The starting design is a 91-residue minibinder against TsaE, a tRNA threonylcarbamoyladenosine biosynthesis protein from Cellvibrionales. Its first strand pairs with a target strand, and its helix rests against the target's helices. Every structure here is modelled, so each effect on binding is a prediction rather than a measurement.

Target: MIIFGNLVGRILLDCRPEKAKKATLLFFEGDLGVGKTTICKGILNSSGYDGIVKSPTYNLVETYELASSRYHHFDFYRLGSPEELDYIGIRDYFQSGDICLVEWPDRGKGFLPAPDLCLKISAKRNGRELNIESKTQLGELCLNHLSIAKENQLGL

Starting design: MAKKIIIELYIYEKGLRNVKYDIYEDAEEDEDGSVFTVKFYVIGDDGKLYVFIKIRFENGMAESLEEAKEKAVEIAEEILEELEKEEEEEQ

Structure prediction before any mutation:
Amino acid sequence: MIIFGNLVGRILLDCRPEKAKKATLLFFEGDLGVGKTTICKGILNSSGYDGIVKSPTYNLVETYELASSRYHHFDFYRLGSPEELDYIGIRDYFQSGDICLVEWPDRGKGFLPAPDLCLKISAKRNGRELNIESKTQLGELCLNHLSIAKENQLGL
Amino acid sequence: MAKKIIIELYIYEKGLRNVKYDIYEDAEEDEDGSVFTVKFYVIGDDGKLYVFIKIRFENGMAESLEEAKEKAVEIAEEILEELEKEEEEEQ
Repeated sequence: MIIFGNLVGRILLDCRPEKAKKATLLFFEGDLGVGKTTICKGILNSSGYDGIVKSPTYNLVETYELASSRYHHFDFYRLGSPEELDYIGIRDYFQSGDICLVEWPDRGKGFLPAPDLCLKISAKRNGRELNIESKTQLGELCLNHLSIAKENQLGL
Repeated sequence: MAKKIIIELYIYEKGLRNVKYDIYEDAEEDEDGSVFTVKFYVIGDDGKLYVFIKIRFENGMAESLEEAKEKAVEIAEEILEELEKEEEEEQ
């Protein structure tokens, strides 16, 4: 699962505007224990974070101040109602130039904007499946960059 | 209109310990010409081919079989690079 996170983290770094005006928003869907938090760890690894990554199930959000970007990791598994998102000031996070990683986004339905990418993780017999779907023009750009060679990113 | 990529990664313990960069690819198109699937194989210790990466392009992420193969090779190469890093760290 960490490999998928490293892959996604690379394209986020490549595709984001230098001075983003809106948050880059990723939704993570999948059953409990399928690897959503491990993918989030892999994304943070791509920006140089090598510490412990736990899902912030009780605190709702954990912020990582990294040299390349600021990341906000959300977990809404225990969210009592979507209205609780107003108490943590969720709208301020989405108006930042930061990267927002959201586990269990359905728990906040009605209070979340459309994501740039929606990642669905599923178990396979001897492996994992990652389904990545773009929902915005930025998301589509990121998916196109997934297929571009690291050494020849300007070859378009 | 939503672009979609599905990546399956399979890990085979010990039976694929000698994974070499002799990777075989096979690409196919669905009946409607709208979905492209590229499979990457490794040779197991038993001499049989095993799918270890499968990449599916949907909703216009690839517009031809040739494009799908080119894109899938780039994704697979990055995955292999990351797998090599993990093996080095475990040693």

Each round mutates the current lead, initially the starting design. Mutated residues are the binder's, and the partners they touch are the target's.

Round 1 changes Ile75 to Trp and Glu82 to Asp. Ile75 touches Leu146 and Ser147; Glu82 touches Ile3 and Asn6 and pairs with Lys150. What follows?

Prediction: A predicted loss, so the starting design stays. Trp75 reaches the target's Leu7, Ile11 and Ile132, while Asp82 trades Lys150 for Arg10 and leaves Asn6. The large ring may crowd the helices.

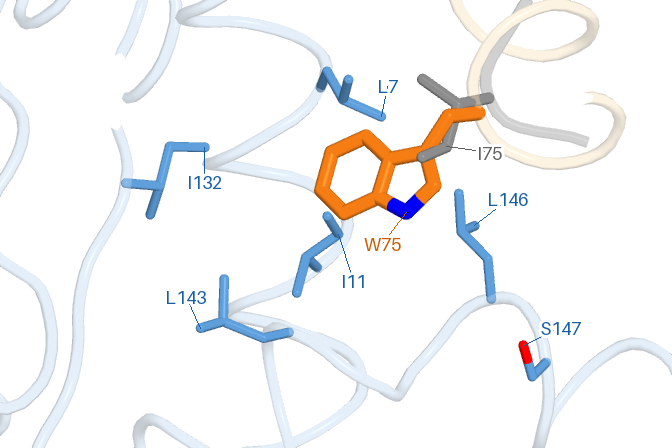
Ile75 to Trp near the target's Leu7, Ile132 and Leu146, with the old side chain gray, the new one orange and target residues blue. Dashes in these pictures mark polar contacts in a single prediction; the discussion ignores those that don't recur across predictions.

Round 2 changes Leu9 to Ala and Glu81 to Gly. Leu9 touches Phe4 and bonds to Arg128's backbone; Glu81 pairs with Lys150. How do smaller residues fare?

Prediction: The pair is predicted to weaken binding and is dropped. No reliable pose emerges, but lost hydrophobic cover and a helix loosened by glycine are both plausible causes.

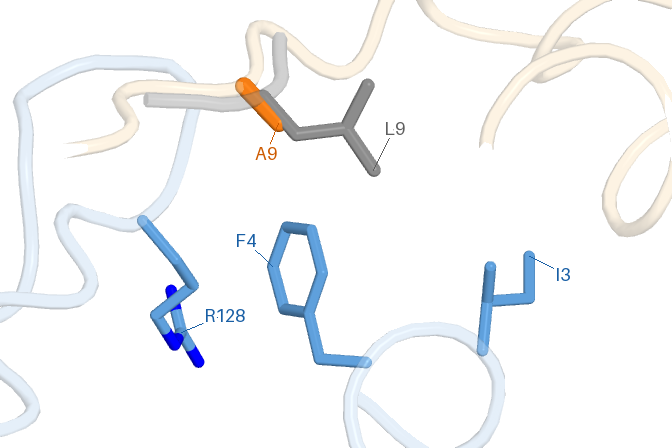
Leu9 to Ala near the target's Phe4 and Arg128.

Round 3 changes Tyr41 to Leu and Glu82 to Gln. Tyr41, on the third strand, has no lasting target contact; Glu82 meets Ile3, Asn6 and Lys150. What happens without its charge?

Prediction: A predicted gain makes this the current lead. Gln82 keeps Ile3 and Asn6 without the salt bridge, Leu41 stays clear of the target, and the binder's Tyr10 and Tyr12 pick up Gly127 and Asn126, respectively. The bridge seems dispensable, though neither mutation can be credited alone.

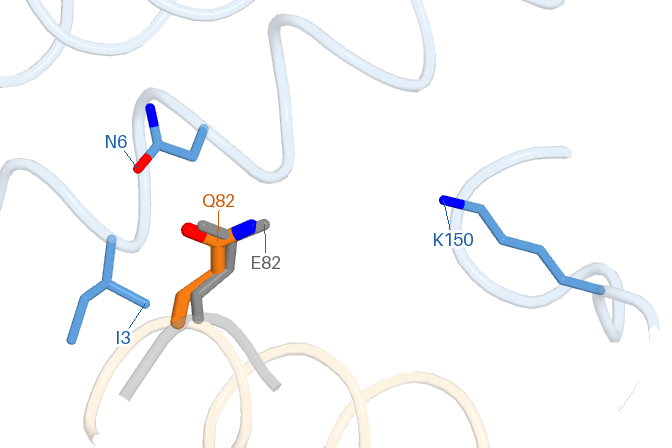
Glu82 to Gln near the target's Ile3, Asn6 and Lys150.

Round 4 changes Ile7 to Ala and Glu77 to Asp. Ile7 lies against Phe4 and bonds to Leu130's backbone; Glu77 has no regular partner. Does shortening them matter?

Prediction: Binding is predicted to weaken, and the lead stands. Ala7 keeps both contacts but probably fills less space, and aspartate may suit the helix less well.

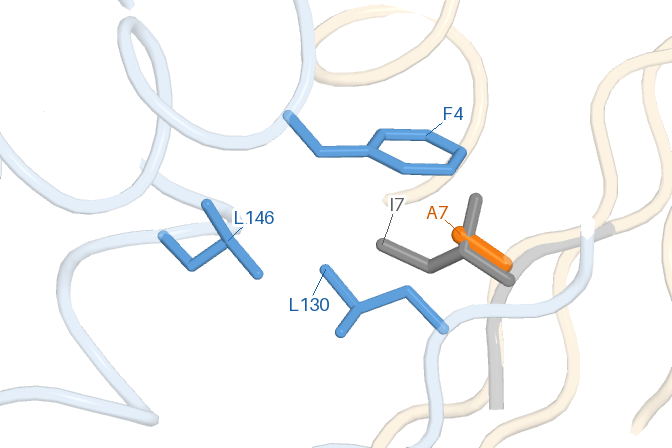
Ile7 to Ala near the target's Phe4 and Leu130.

Round 5 changes Ile7 to Gln, beside Phe4, and Gln82 to Asn, beside Ile3 and Asn6. How do these amides fare?

Prediction: A large predicted loss rules them out. The pose is uncertain, but burying a polar group against Phe4 is likely costly.

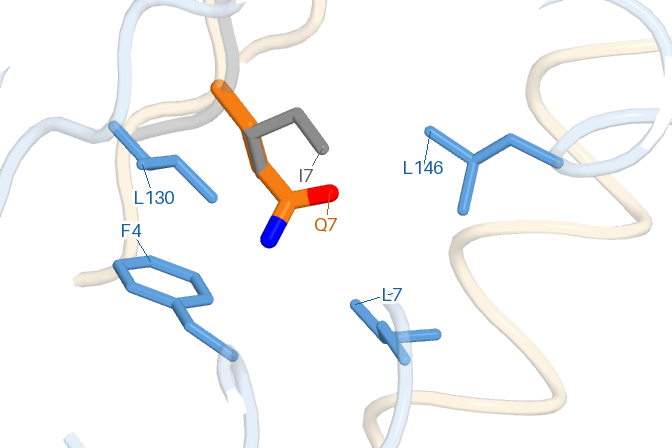
Ile7 to Gln, overlaid on the earlier pose, near the target's Phe4 and Leu130.

Round 6 changes Ala2 to Asp and Glu78 to Phe. Ala2 touches Glu133; Glu78 touches the target's Leu7 and forms a salt bridge with Arg10. What does the exchange bring?

Prediction: The pair is predicted to strengthen binding and becomes the current lead. Phe78 spreads over Asn6, Leu7 and Arg10, while Asp2 sits near the like-charged Glu133. Aromatic packing on the target helix is the likelier benefit, although it is not tested alone.

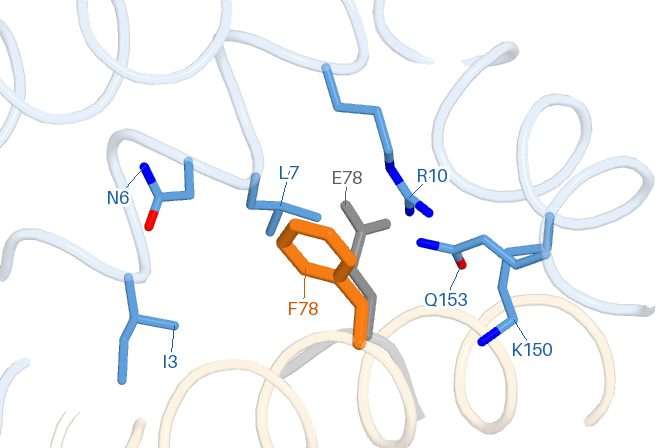
Glu78 to Phe near the target's Asn6, Leu7 and Arg10.

Round 7 changes Ile7 to Lys and Leu9 to Phe. Both original residues rest on Phe4. How does that patch respond?

Prediction: With a large predicted loss, the variant is discarded. No dependable pose is found; a buried charge, an oversized ring or both could be responsible.

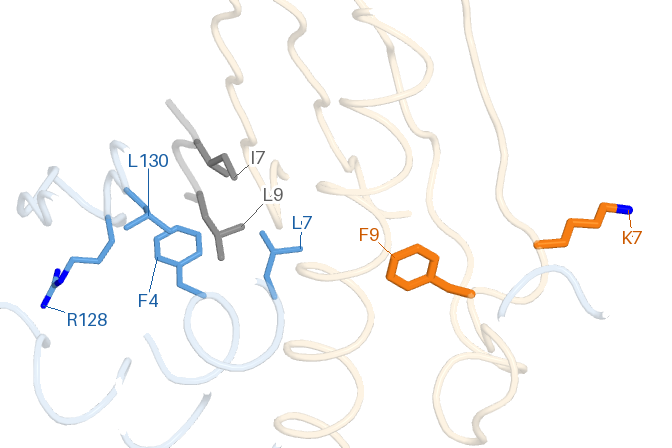
Ile7 to Lys and Leu9 to Phe, overlaid on the earlier pose, near the target's Phe4, Arg128 and Leu130.

Round 8 changes Ile7 to Leu, again at Phe4, and Val73 to Ile, a helix position without steady target contact. Does side-chain shape matter?

Prediction: Predicted binding is about level, so the lead is retained. The new leucine keeps Phe4 and the backbone bond and also touches Leu130, suggesting that similar hydrophobic bulk suffices.

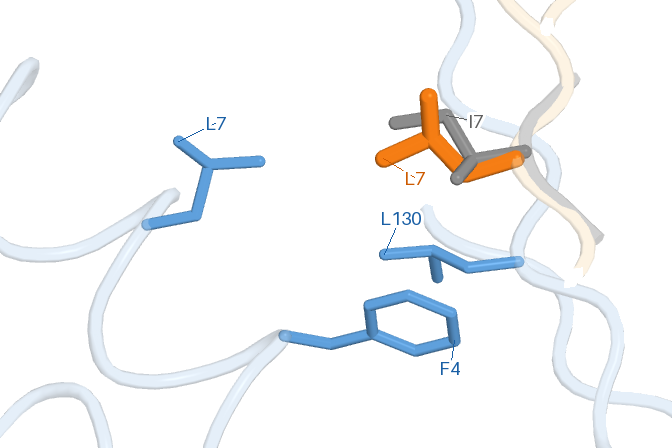
Ile7 to Leu near the target's Phe4 and Leu130.

Round 9 changes Lys3 to Tyr and Glu81 to Arg. Lys3 touches Glu140 and bonds through its backbone to Ser134; Glu81 now lacks a steady partner. What is the effect?

Prediction: The result is a predicted loss, and neither is kept. Tyr3 hydrogen-bonds to Glu140 but loses one bond to Ser134, and Arg81 approaches Arg10, where repulsion may contribute.

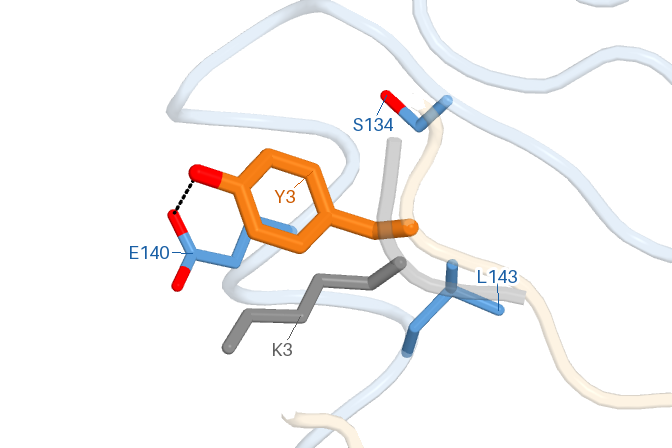
Lys3 to Tyr near the target's Ser134 and Glu140.

Round 10 changes Met1 to Asp and Tyr10 to Trp. Met1's backbone bonds to Ser134; Tyr10 lies along Lys124, Asn126 and Gly127. How do the two ends of the strand respond?

Prediction: Binding is predicted to weaken sharply, leaving the lead in place. Trp10 keeps the same partners, but Asp1 loses contact, and the binder's Lys3 sheds one bond to Ser134. The strand's start may loosen, though this hardly explains so large a drop.

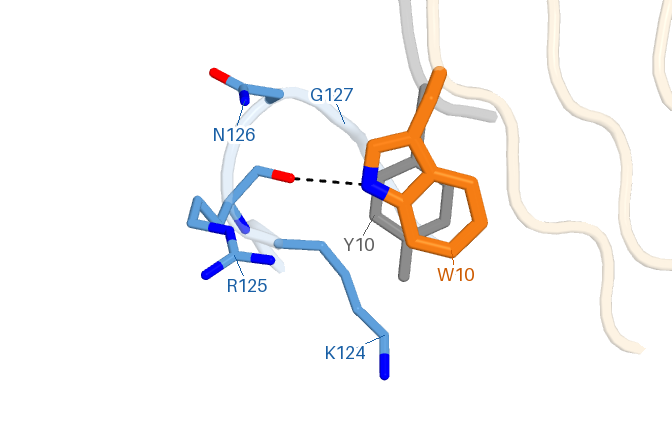
Tyr10 to Trp near the target's Lys124, Asn126 and Gly127.

Round 11 changes Phe78 to Met and Gln82 to Arg. Phe78 covers the target's Asn6, Leu7 and Arg10; Gln82 touches Ile3. What do flexible side chains offer?

Prediction: They bring a predicted loss and are set aside. Arg82 hydrogen-bonds to Asn6, but Met78 no longer reaches it. A flat ring may cover this surface better.

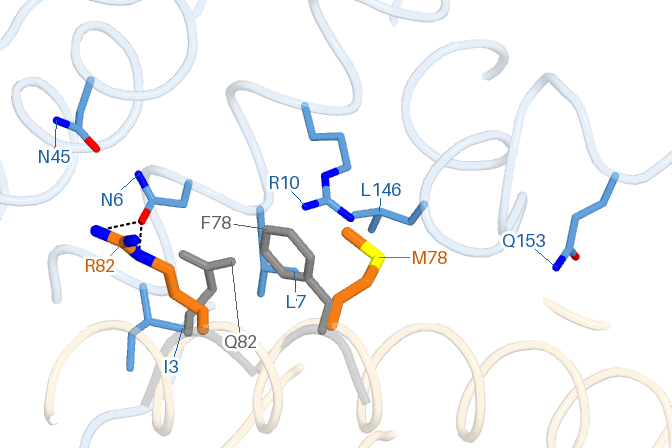
Phe78 to Met and Gln82 to Arg near the target's Ile3, Asn6, Leu7 and Arg10.

Round 12 changes Ile6 to Glu and Ile7 to Glu. Ile6 touches Glu129 and Asn131; Ile7 faces Phe4. What does negative charge do here?

Prediction: The predicted loss is large, and the lead holds. Without a trustworthy pose, repulsion from Glu129 and charge burial at Phe4 are only likely explanations.

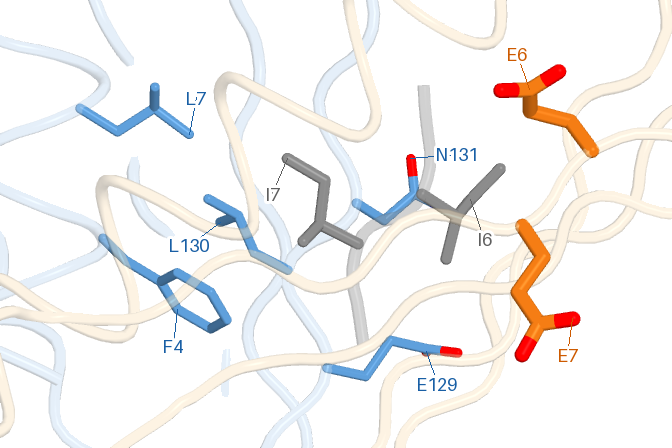
Ile6 to Glu and Ile7 to Glu, overlaid on the earlier pose, near the target's Phe4, Glu129 and Asn131.

Round 13 changes Glu8 to Lys and Ile79 to Val. Glu8 sits against the like-charged Glu129; Ile79 touches Ile3. How does the charge reversal play out?

Prediction: The pair is predicted to weaken binding and is not adopted. Lys8 touches Glu129 without forming a salt bridge, and the binder's Tyr10 and Tyr12 lose Asn126. The smaller Val79 may also cover Ile3 less fully.

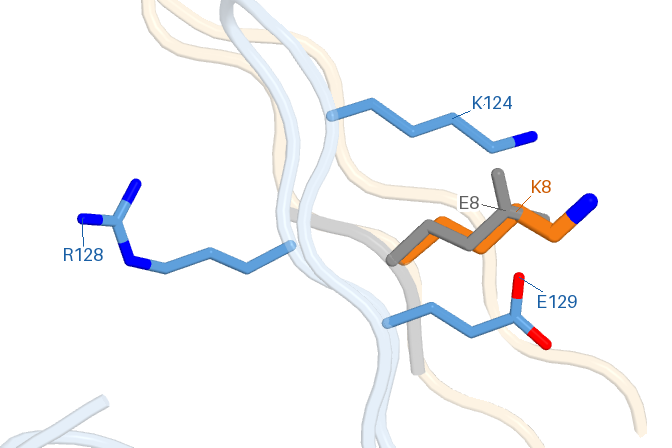
Glu8 to Lys near the target's Lys124 and Glu129.

Round 14 changes Lys3 to Arg, beside Ser134 and Glu140, and Met61 to Leu, in a loop touching Leu143. Do these similar residues shift anything?

Prediction: Little change is predicted, and the lead remains. Leu61 keeps Leu143, and Arg3 adds a salt bridge to Glu140, perhaps too exposed to count for much.

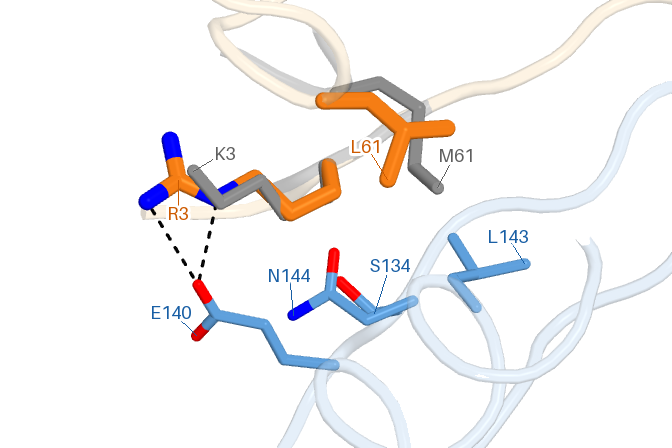
Lys3 to Arg and Met61 to Leu near the target's Glu140 and Leu143.

Round 15 changes Lys3 to Glu, next to Glu140, and Tyr10 to Glu, along the loop from Lys124 to Gly127. What do acids do at these sites?

Prediction: They make no clear predicted difference and are not carried forward. Glu3 keeps both Ser134 bonds despite the nearby like charge, and Glu10 hydrogen-bonds to Asn126's backbone. The effects may be small or may cancel.

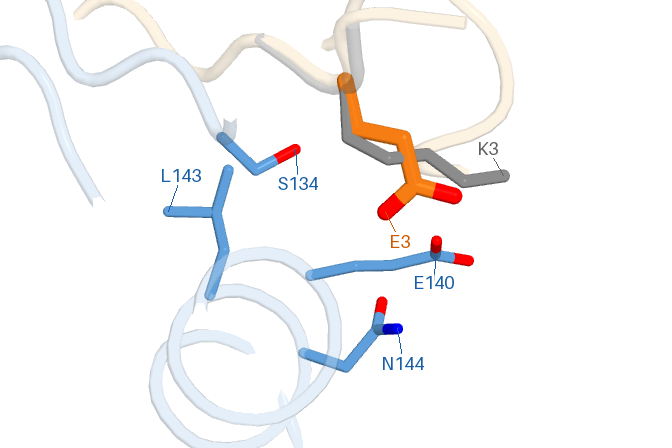
Lys3 to Glu near the target's Ser134 and Glu140.

Round 16 changes Asp2 to Tyr and Ile5 to Trp. Asp2 lies near Glu133; Ile5 bonds to Ile132's backbone and nestles against Ile132 and Leu146. What does added bulk do?

Prediction: A large predicted loss leaves the lead unchanged. Tyr2 spans Glu133 to Lys135, while Trp5 leaves Leu146 and reaches the target's Leu7, Ile11 and Leu143. As in round 1, tryptophan may overfill this region.

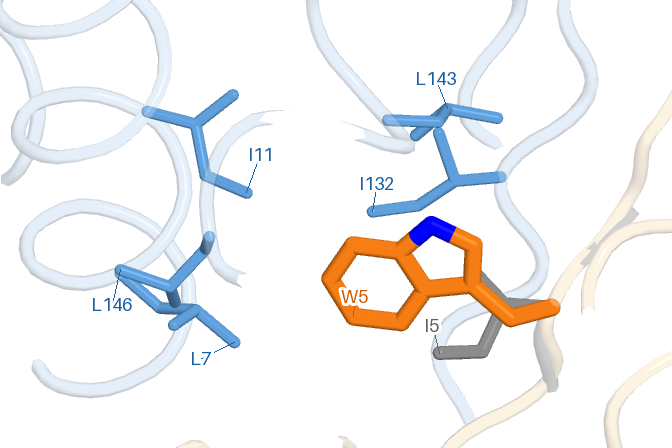
Ile5 to Trp near the target's Leu7, Ile11, Ile132 and Leu143.

Round 17 changes Lys3 to His, at Ser134 and Glu140, and Ile7 to His, at Phe4. How does histidine fare?

Prediction: It is predicted to weaken binding greatly, and the variant is dropped. The pose is unresolved, but position 7 is the stronger suspect, since every variant with a polar residue there fares badly.

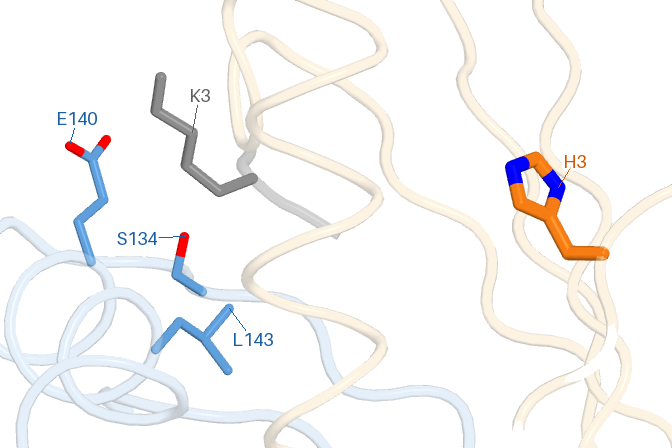
Lys3 to His, overlaid on the earlier pose, near the target's Ser134 and Glu140.

Round 18 changes Tyr10 to Glu and Ile11 to Pro. Tyr10 touches Lys124, Asn126 and Gly127; the binder's Ile11 bonds to Asn126's backbone. What happens at the strand's end?

Prediction: A predicted gain gives a new current lead. Glu10 bonds to Asn126's backbone, Pro11 retains a backbone hydrogen bond to Asn126, and the binder's Glu8 picks up Lys124. Proline may stiffen this end, but round 15 paired Glu10 with another mutation, so their shares remain unknown.

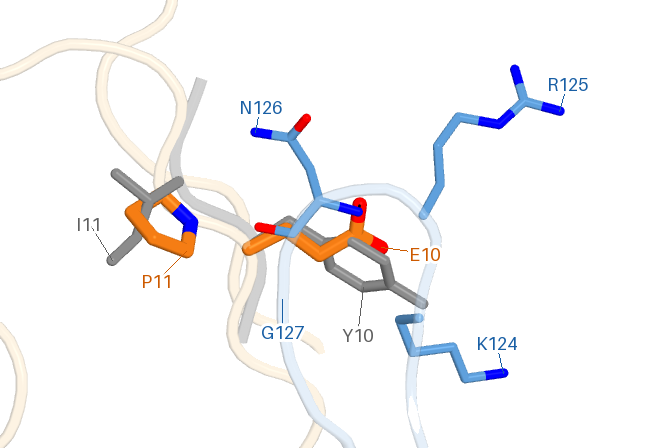
Tyr10 to Glu and Ile11 to Pro near the target's Lys124, Asn126 and Gly127.

This lead is the best design overall, with a confidently modelled interface and a large predicted gain over the start. It carries Ala2 to Asp, Tyr10 to Glu, Ile11 to Pro, Tyr41 to Leu, Glu78 to Phe and Glu82 to Gln.

Final design: MDKKIIIELEPYEKGLRNVKYDIYEDAEEDEDGSVFTVKFLVIGDDGKLYVFIKIRFENGMAESLEEAKEKAVEIAEFILEQLEKEEEEEQ

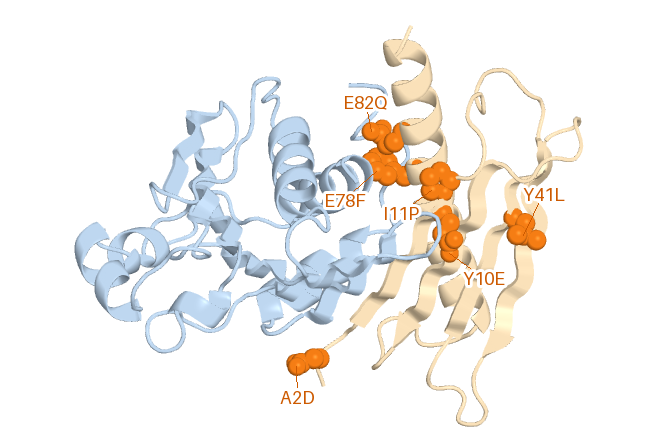
The final complex, with the target pale blue, the binder pale orange and side chains that differ from the start as orange spheres.

The predictions favor a binder strand paired along the target's Arg128 to Ser134, with medium-sized hydrophobic side chains at binder positions 5, 7 and 9: the first against Ile132 and Leu146, the others against Phe4. Position 7 accepts Ile or Leu, position 3 tolerates either charge, and Glu10 with Pro11 suits the target's Asn126 loop. On the binder helix, they favor Ile75 against Leu146, Phe78 across the target's Asn6, Leu7 and Arg10, and Ile79 with neutral Gln82 against Ile3. They argue against polar residues at position 7, smaller side chains facing Phe4, tryptophan at 5 or 75, and relying on extra salt bridges. Because the mutations come in pairs, each single-position preference remains an inference.